Mutating a minibinder against dihydrofolate reductase

The binder covers a patch of dihydrofolate reductase made of three neighbouring parts: a loop near the start of the chain with the helix that follows it, a proline-bearing loop, and a turn near the end of the chain that presents a phenylalanine and an aspartate. All structures and effects here are computed, and none is confirmed by experiment.

Target sequence: MKLIAAVDKNWAIGYKNQLLVSIPSDMKQFRQKTTGHIVVMGRKTLESFPGGLPLKNRRNIVLTSNRNYQVKDAVIVHSEEELKEELKKYDTDEIFVIGGESIYRMLEPLCDEAFITKIDHSYQADAHFPNLDADPSWVLKEESEENTCFDLEYVFARYERE

Starting binder, 73 residues: RRSRRRRRRLRRELEEIIGPRRARDAEELAAEYAADFTDASQFEQYAALIRNYGFSPEVLELMRELVVAFLLE

In silico complex, binder last:
Amino acid sequence: MKLIAAVDKNWAIGYKNQLLVSIPSDMKQFRQKTTGHIVVMGRKTLESFPGGLPLKNRRNIVLTSNRNYQVKDAVIVHSEEELKEELKKYDTDEIFVIGGESIYRMLEPLCDEAFITKIDHSYQADAHFPNLDADPSWVLKEESEENTCFDLEYVFARYERE
Amino acid sequence: RRSRRRRRRLRRELEEIIGPRRARDAEELAAEYAADFTDASQFEQYAALIRNYGFSPEVLELMRELVVAFLLE
Repeated sequence: MKLIAAVDKNWAIGYKNQLLVSIPSDMKQFRQKTTGHIVVMGRKTLESFPGGLPLKNRRNIVLTSNRNYQVKDAVIVHSEEELKEELKKYDTDEIFVIGGESIYRMLEPLCDEAFITKIDHSYQADAHFPNLDADPSWVLKEESEENTCFDLEYVFARYERE
Repeated sequence: RRSRRRRRRLRRELEEIIGPRRARDAEELAAEYAADFTDASQFEQYAALIRNYGFSPEVLELMRELVVAFLLE
């Protein structure tokens, strides 16, 4: 499976169930990589989307312990076991883990590739991604040149599990 | 067609307030939002989390109108 996230200098991904920042080229890359594929998320991540609606043109799989939870055009699973059973239906190269913090932590051991947008800033945050630079099983394979949007510098990085 | 004329007008209004480079980045943000989402009402909350942009309420409203214009295409 694949991880996809945008992180700050401290591997932070969010604050009070909201993204730290929105970068147009990152949103475009996210859409281009995930469209036509499977995205896996927690309930709070789905609810952070405008209108609380699934992402268009992707198979949305949402984990929640609430057995009465329903959203049109999303597959709802209620445990780690149900999630893993659902994921067996798909090619692992088609699966993108998109958050939040608990879902990244749960599924990171099953992932072999990570697309990380690294933002050169430090935000107030209460949610983090596992630090792949501190994990010897993960190797940085590719890094873009520096990009700028309004004065915010960032790079696109690709990691592989070795 | 009407949404394209509206977009050009809104873009020019943005350019007068924040300059052509920032107006381009602001329009791109609105377009990428509209590509993934169908509800413009939460755009200002989404964009207001962007601390480094420093958008005023007037700029955010123009960008929300851009989102609406993209959604009508």

The binder meets this surface with its second and third helices and adjoining loops. Each candidate is made from the reference, meaning the best design so far, and is judged against it.

Candidate 1 changes binder phenylalanine 55 to histidine. The predicted effect on binding, judged against the reference, is a reduction. Phe55 lies in a loop and rests against target Phe150, while the histidine variant cannot be placed reliably on the target. A more polar ring probably makes a poorer partner for that phenylalanine.

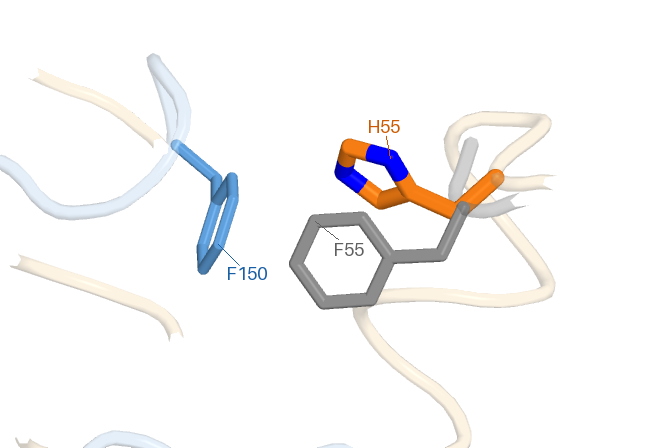
Binder phenylalanine 55 to histidine beside target Phe150, with the old side chain gray, the new one orange and target residues blue. Here and below, any dashes link polar atoms that lie close in one sampled model; some don't hold up in repeat predictions, and the text doesn't count them.

Candidate 2 changes tyrosine 46 to phenylalanine, in the binder's third helix. Once this is done, the binder is expected to grip more loosely than the reference. Tyr46 touches target Ser22, and without its hydroxyl no dependable bound arrangement emerges, so there are no new contacts to explain the loss.

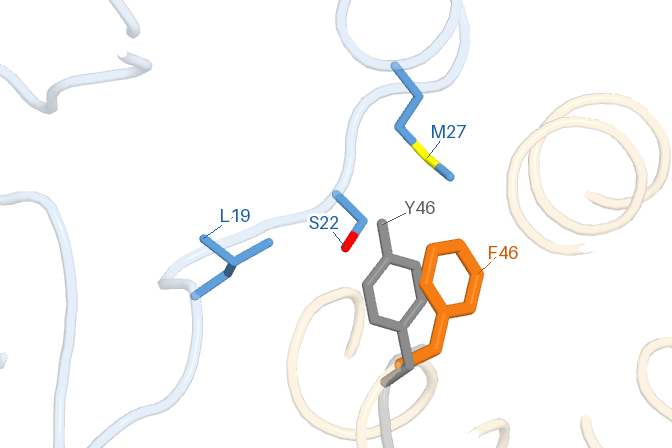
Tyrosine 46 to phenylalanine, laid onto the earlier design's pose, with target Leu19, Ser22 and Met27.

Candidate 3 changes leucine 49 to glutamine, in the same helix. Modelling suggests that the binder gains affinity. The leucine lies against target Gln18 and Leu19. Glutamine keeps the Leu19 contact and hydrogen bonds to target Gln18 and Ser22, so an amide seems to suit this partly polar loop. Elsewhere, binder Tyr33 reaches target Ser22, while contacts from binder Ala35, Asp36 and Thr38 are lost. This becomes the reference.

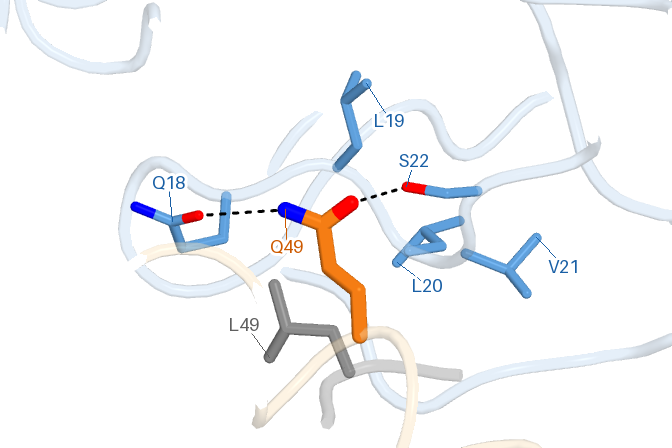
Leucine 49 to glutamine, with the target stretch from Gln18 to Ser22.

Candidate 4 changes phenylalanine 37 to tyrosine, in the loop between the two binder helices. Predicted binding drops. Either ring sits against target Pro50, but binder Tyr33 loses its contacts with target Ser22 and Met27, and binder Tyr46 takes over the hydrogen bond to Ser22. The cost may lie in this rearrangement, and Phe37 stays.

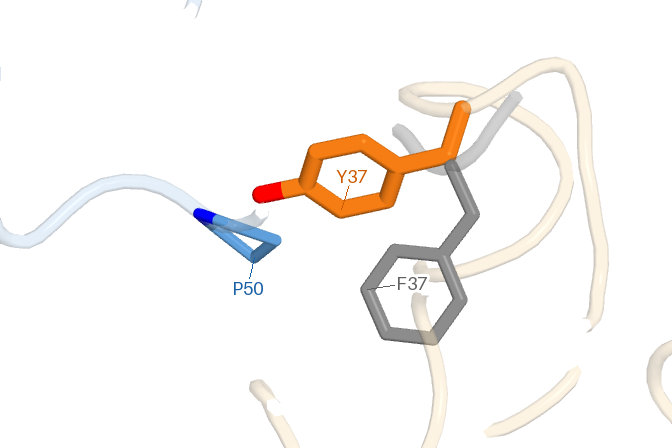
Phenylalanine 37 to tyrosine, with target Pro50.

Candidate 5 changes aspartate 25 to asparagine and leucine 29 to glutamine, both in the second helix. Applied to this binder, the pair is predicted to be highly detrimental. Asp25 touches target Cys149 and Phe150 and hydrogen bonds to the Phe150 backbone, while Leu29 covers target Ser22 and Pro24. The variant has no trustworthy placement. The lost charge, the lost hydrophobic cover or both could be responsible.

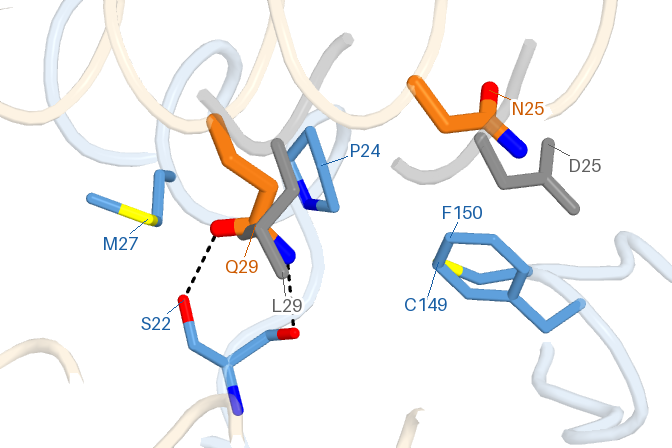
Aspartate 25 to asparagine and leucine 29 to glutamine, with target Ser22, Pro24, Met27, Cys149 and Phe150.

Candidate 6 changes binder phenylalanine 55 to leucine. The computed effect on binding is an improvement. Leucine still leans on target Phe150, and new contacts join binder Gln49 to target Val21, binder Asn52 to target Tyr123, and binder Tyr53 to target Cys149. Read alongside the histidine result, this suggests a need for a nonpolar side chain, with a smaller one letting the third helix settle closer. Leu55 is carried forward.

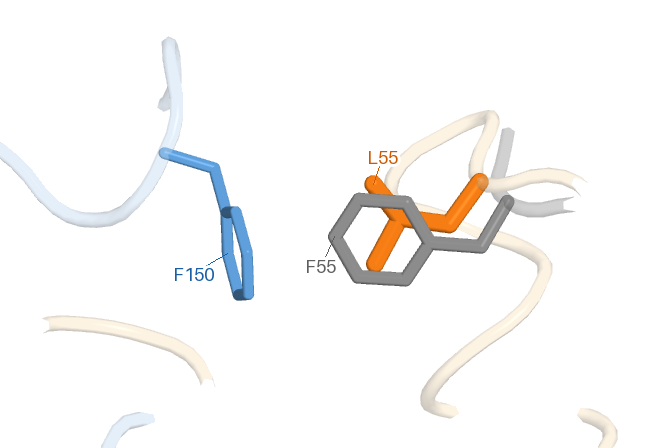
Phenylalanine 55 to leucine, with target Phe150.

Candidate 7 changes binder aspartate 25 to isoleucine. With this mutation, the modelled grip is far looser than that of the reference. Isoleucine still touches target Phe150 but gives up target Cys149 and the backbone hydrogen bond, which its side chain cannot make. The salt bridge from binder Arg21 to target Asp151 also goes. New contacts farther along the helix apparently cannot replace this polar anchoring.

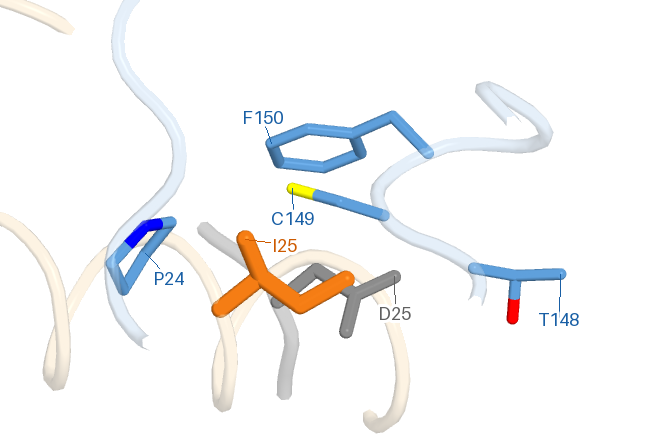
Aspartate 25 to isoleucine, with target Pro24, Thr148, Cys149 and Phe150.

Candidate 8 changes binder arginine 22 to histidine and tyrosine 46 to phenylalanine. Given both, predicted binding rises. His22, in the second helix, stays against target Phe150 and replaces the salt bridge to target Asp151 with a hydrogen bond. The ring at position 46 shifts from target Pro50 to Met27, a plausible nonpolar partner, and binder Leu29 trades target Ser22 for Phe150. Phe46 alone fares worse in candidate 2, but the background has since changed, so neither mutation can take the credit. Both enter the reference.

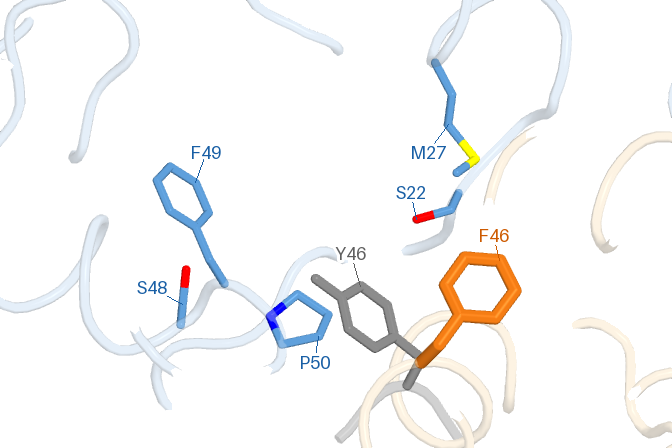
Tyrosine 46 to phenylalanine, with target Ser22, Met27, Ser48, Phe49 and Pro50.

Candidate 9 changes tyrosine 53 to methionine, in the third helix. Modelling suggests that the binder loses much affinity. Tyr53 fits against target Val21, Cys149, Phe150 and Leu152 and hydrogen bonds to the backbone of target Ser22, linking two parts of the surface. Methionine keeps most of the nonpolar contact but loses Cys149 and the hydrogen bond, so hydrophobic bulk alone appears insufficient.

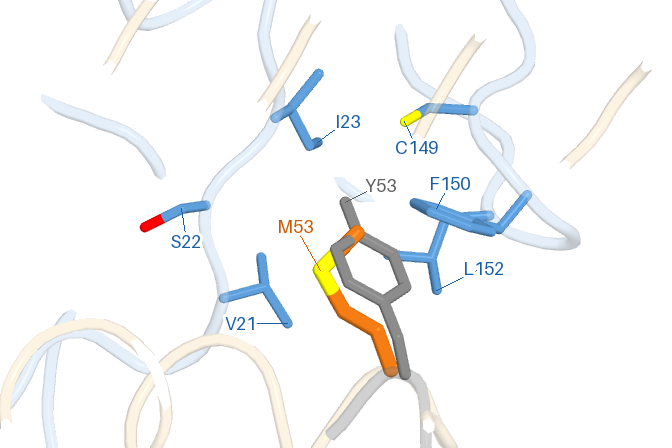
Tyrosine 53 to methionine, with target Val21, Ser22, Ile23, Cys149, Phe150 and Leu152.

Candidate 10 changes binder phenylalanine 37 to tyrosine, now on the current reference. Here the mutation is predicted to be beneficial. The ring remains on target Pro50, while binder Asp36 lets go of target Lys56 and binder Gln42 of target Gly51. These contacts do not explain the gain. The contrast with candidate 4 suggests that the intervening mutations alter what this loop accepts. Tyr37 is kept.

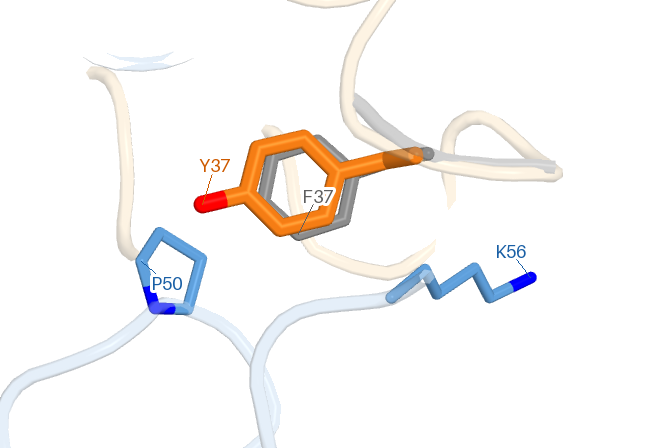
Phenylalanine 37 to tyrosine, with target Pro50 and Lys56.

Candidate 11 changes aspartate 36 to glutamate, at the end of the binder's second helix. The predicted effect is about neutral. Aspartate forms a salt bridge with target Arg31, whereas the longer glutamate pairs with target Arg58 and touches the target's own Leu55. One charge pair seems to substitute for another, and the reference keeps Asp36.

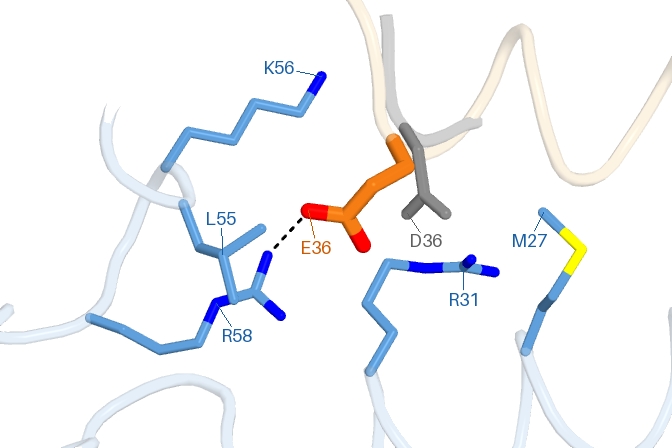
Aspartate 36 to glutamate, with target Met27, Arg31, Leu55, Lys56 and Arg58.

Candidate 12 changes asparagine 52 to proline, in the third helix. Once it is made, the binder is expected to hold the target more loosely. Asn52 touches target Tyr123 and hydrogen bonds to the backbone of target Leu20. Proline keeps Tyr123 and adds target Val21, but that bond disappears, as does the one from binder Arg51 to the target Leu19 backbone. The missing bonds are a likely cause, and proline may also strain the helix.

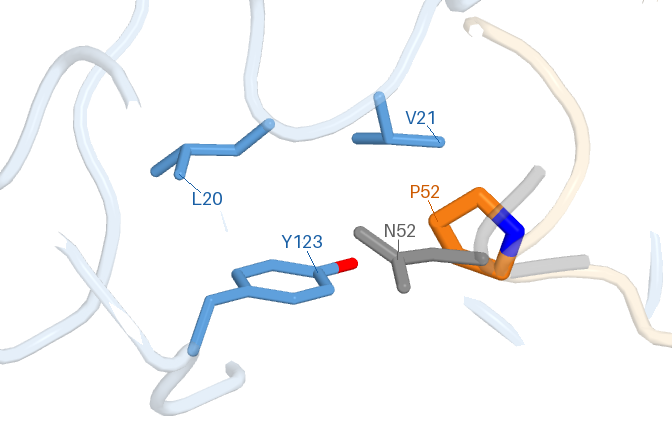
Asparagine 52 to proline, with target Leu20, Val21 and Tyr123.

Candidate 13 changes binder asparagine 52 to leucine. Computed binding drops sharply. Leucine retains only the contact with target Tyr123. The bond to target Leu20 is again absent, and binder Gln45 and Gln49 lose hydrogen bonds to the target backbone. Leucine is generally comfortable in helices, so the missing amide is the simpler explanation for both results at this position.

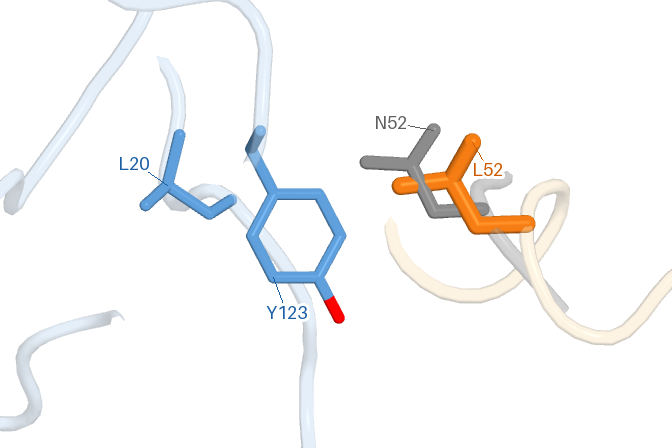
Asparagine 52 to leucine, with target Leu20 and Tyr123.

Candidate 14 changes binder tyrosine 53 to isoleucine. Modelling points to a large loss of affinity. Of the tyrosine's partners, the shorter, branched side chain reaches only target Phe150, and the hydrogen bond to the target Ser22 backbone is gone. As with methionine, the site appears to need the ring's reach and its polar tip, although neither variant separates the two.

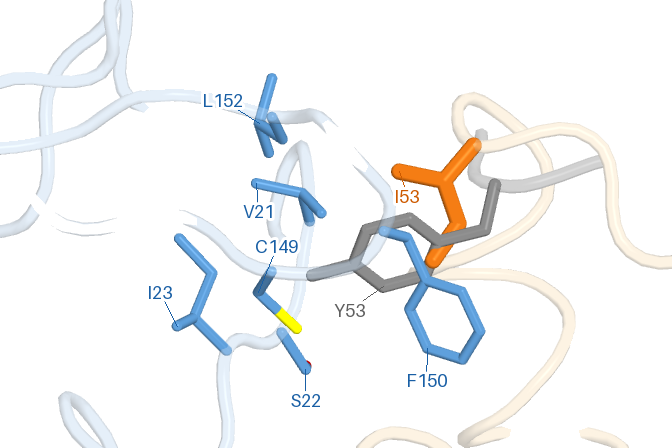
Tyrosine 53 to isoleucine, with target Val21, Ser22, Ile23, Cys149, Phe150 and Leu152.

Candidate 15 changes tyrosine 33 to phenylalanine and aspartate 36 to glutamate, both in the second helix. Applied to this binder, they are predicted to be roughly neutral. Tyr33 only grazes target Met27, while Phe33 rests on target Pro50. Glu36 again pairs with target Arg58, this time staying in touch with Arg31. Since Glu36 alone is also neutral, the Tyr33 hydroxyl probably matters little here. The reference is unchanged.

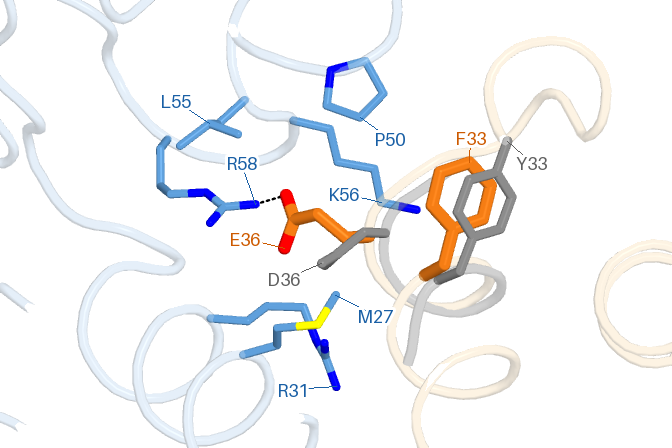
Tyrosine 33 to phenylalanine and aspartate 36 to glutamate, with target Met27, Arg31, Pro50, Leu55, Lys56 and Arg58.

Candidate 16 changes binder tyrosine 37 to methionine. The predicted effect on binding is a large reduction. Methionine still meets target Pro50, but binder Phe46 leaves target Met27 and binder Gln49 leaves Pro50, even as other contacts form. Aromatic rings often stack well against proline, and a flexible chain may be a poor substitute for that flat face.

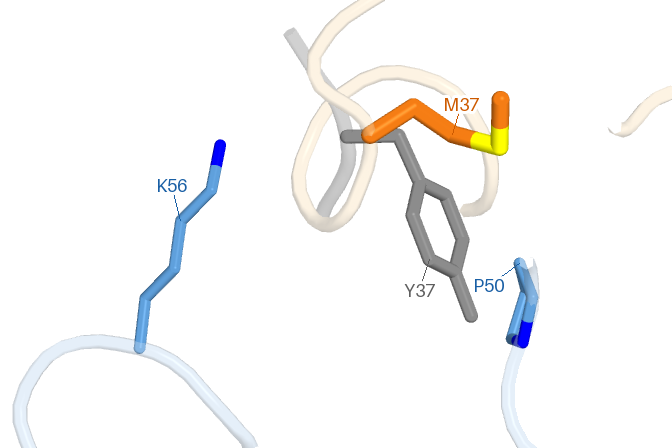
Tyrosine 37 to methionine, with target Pro50 and Lys56.

Candidate 17 changes binder glutamine 49 to tyrosine. With it, the expected grip is much looser than that of the reference. The hydrogen bonds to the backbones of target Ser22 and Ser48 persist, but the ring lies against target Gln18 and Leu19 instead of Pro50, and binder Arg51 loses its bond to the Leu19 backbone. The bulkier residue may crowd this loop, though the contacts only partly explain so large a loss.

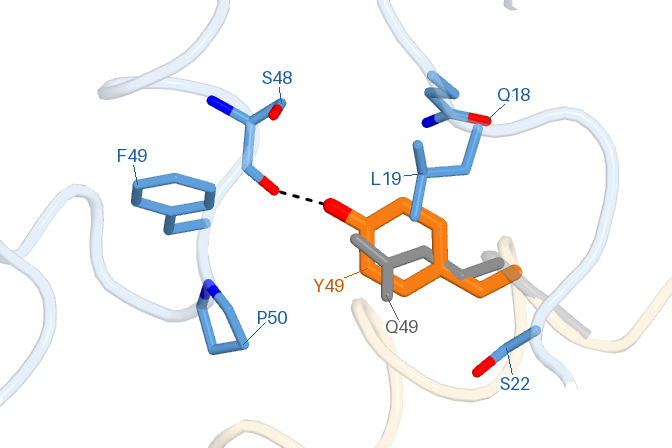
Glutamine 49 to tyrosine, with target Gln18, Leu19, Ser22, Ser48, Phe49 and Pro50.

The best design overall is candidate 10, which carries arginine 22 to histidine, phenylalanine 37 to tyrosine, tyrosine 46 to phenylalanine, leucine 49 to glutamine and phenylalanine 55 to leucine. Its predicted binding is far better than that of the starting binder, and its interface is modelled with confidence.

Final binder: RRSRRRRRRLRRELEEIIGPRHARDAEELAAEYAADYTDASQFEQFAAQIRNYGLSPEVLELMRELVVAFLLE

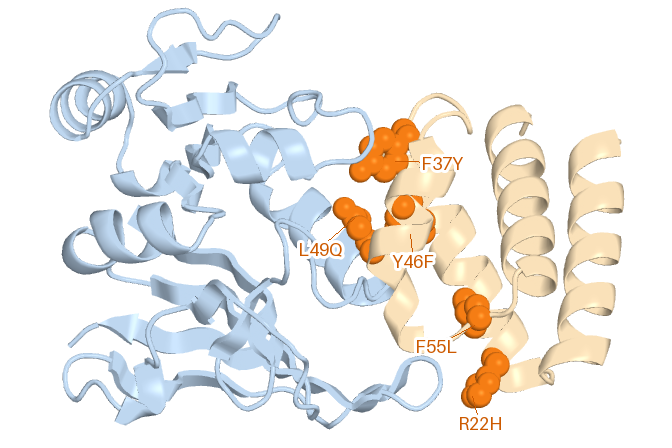
The whole final complex, with the target pale blue, the binder pale orange and side chains that differ from the start as orange spheres.

For this target, the predictions favor a binder that surrounds target Phe150 and hydrogen bonds to the exposed backbone of the target's loops. On the binder, that means tyrosine at 53 to span the nonpolar patch and reach target Ser22, aspartate at 25 for the Phe150 backbone, and leucine at 55 against its ring. It also means amides at binder positions 49 and 52, and an aromatic ring at 37 against target Pro50, with tyrosine preferred only in the later background. Binder His22 and Phe46 are supported only as a pair. Either acid serves at binder position 36, facing the target's arginines, and position 33 appears to accept tyrosine or phenylalanine.

The predictions disfavor nonpolar replacements for the hydrogen-bonding side chains at binder positions 25, 52 and 53, as well as leucine or tyrosine at 49, methionine at 37 and histidine at 55.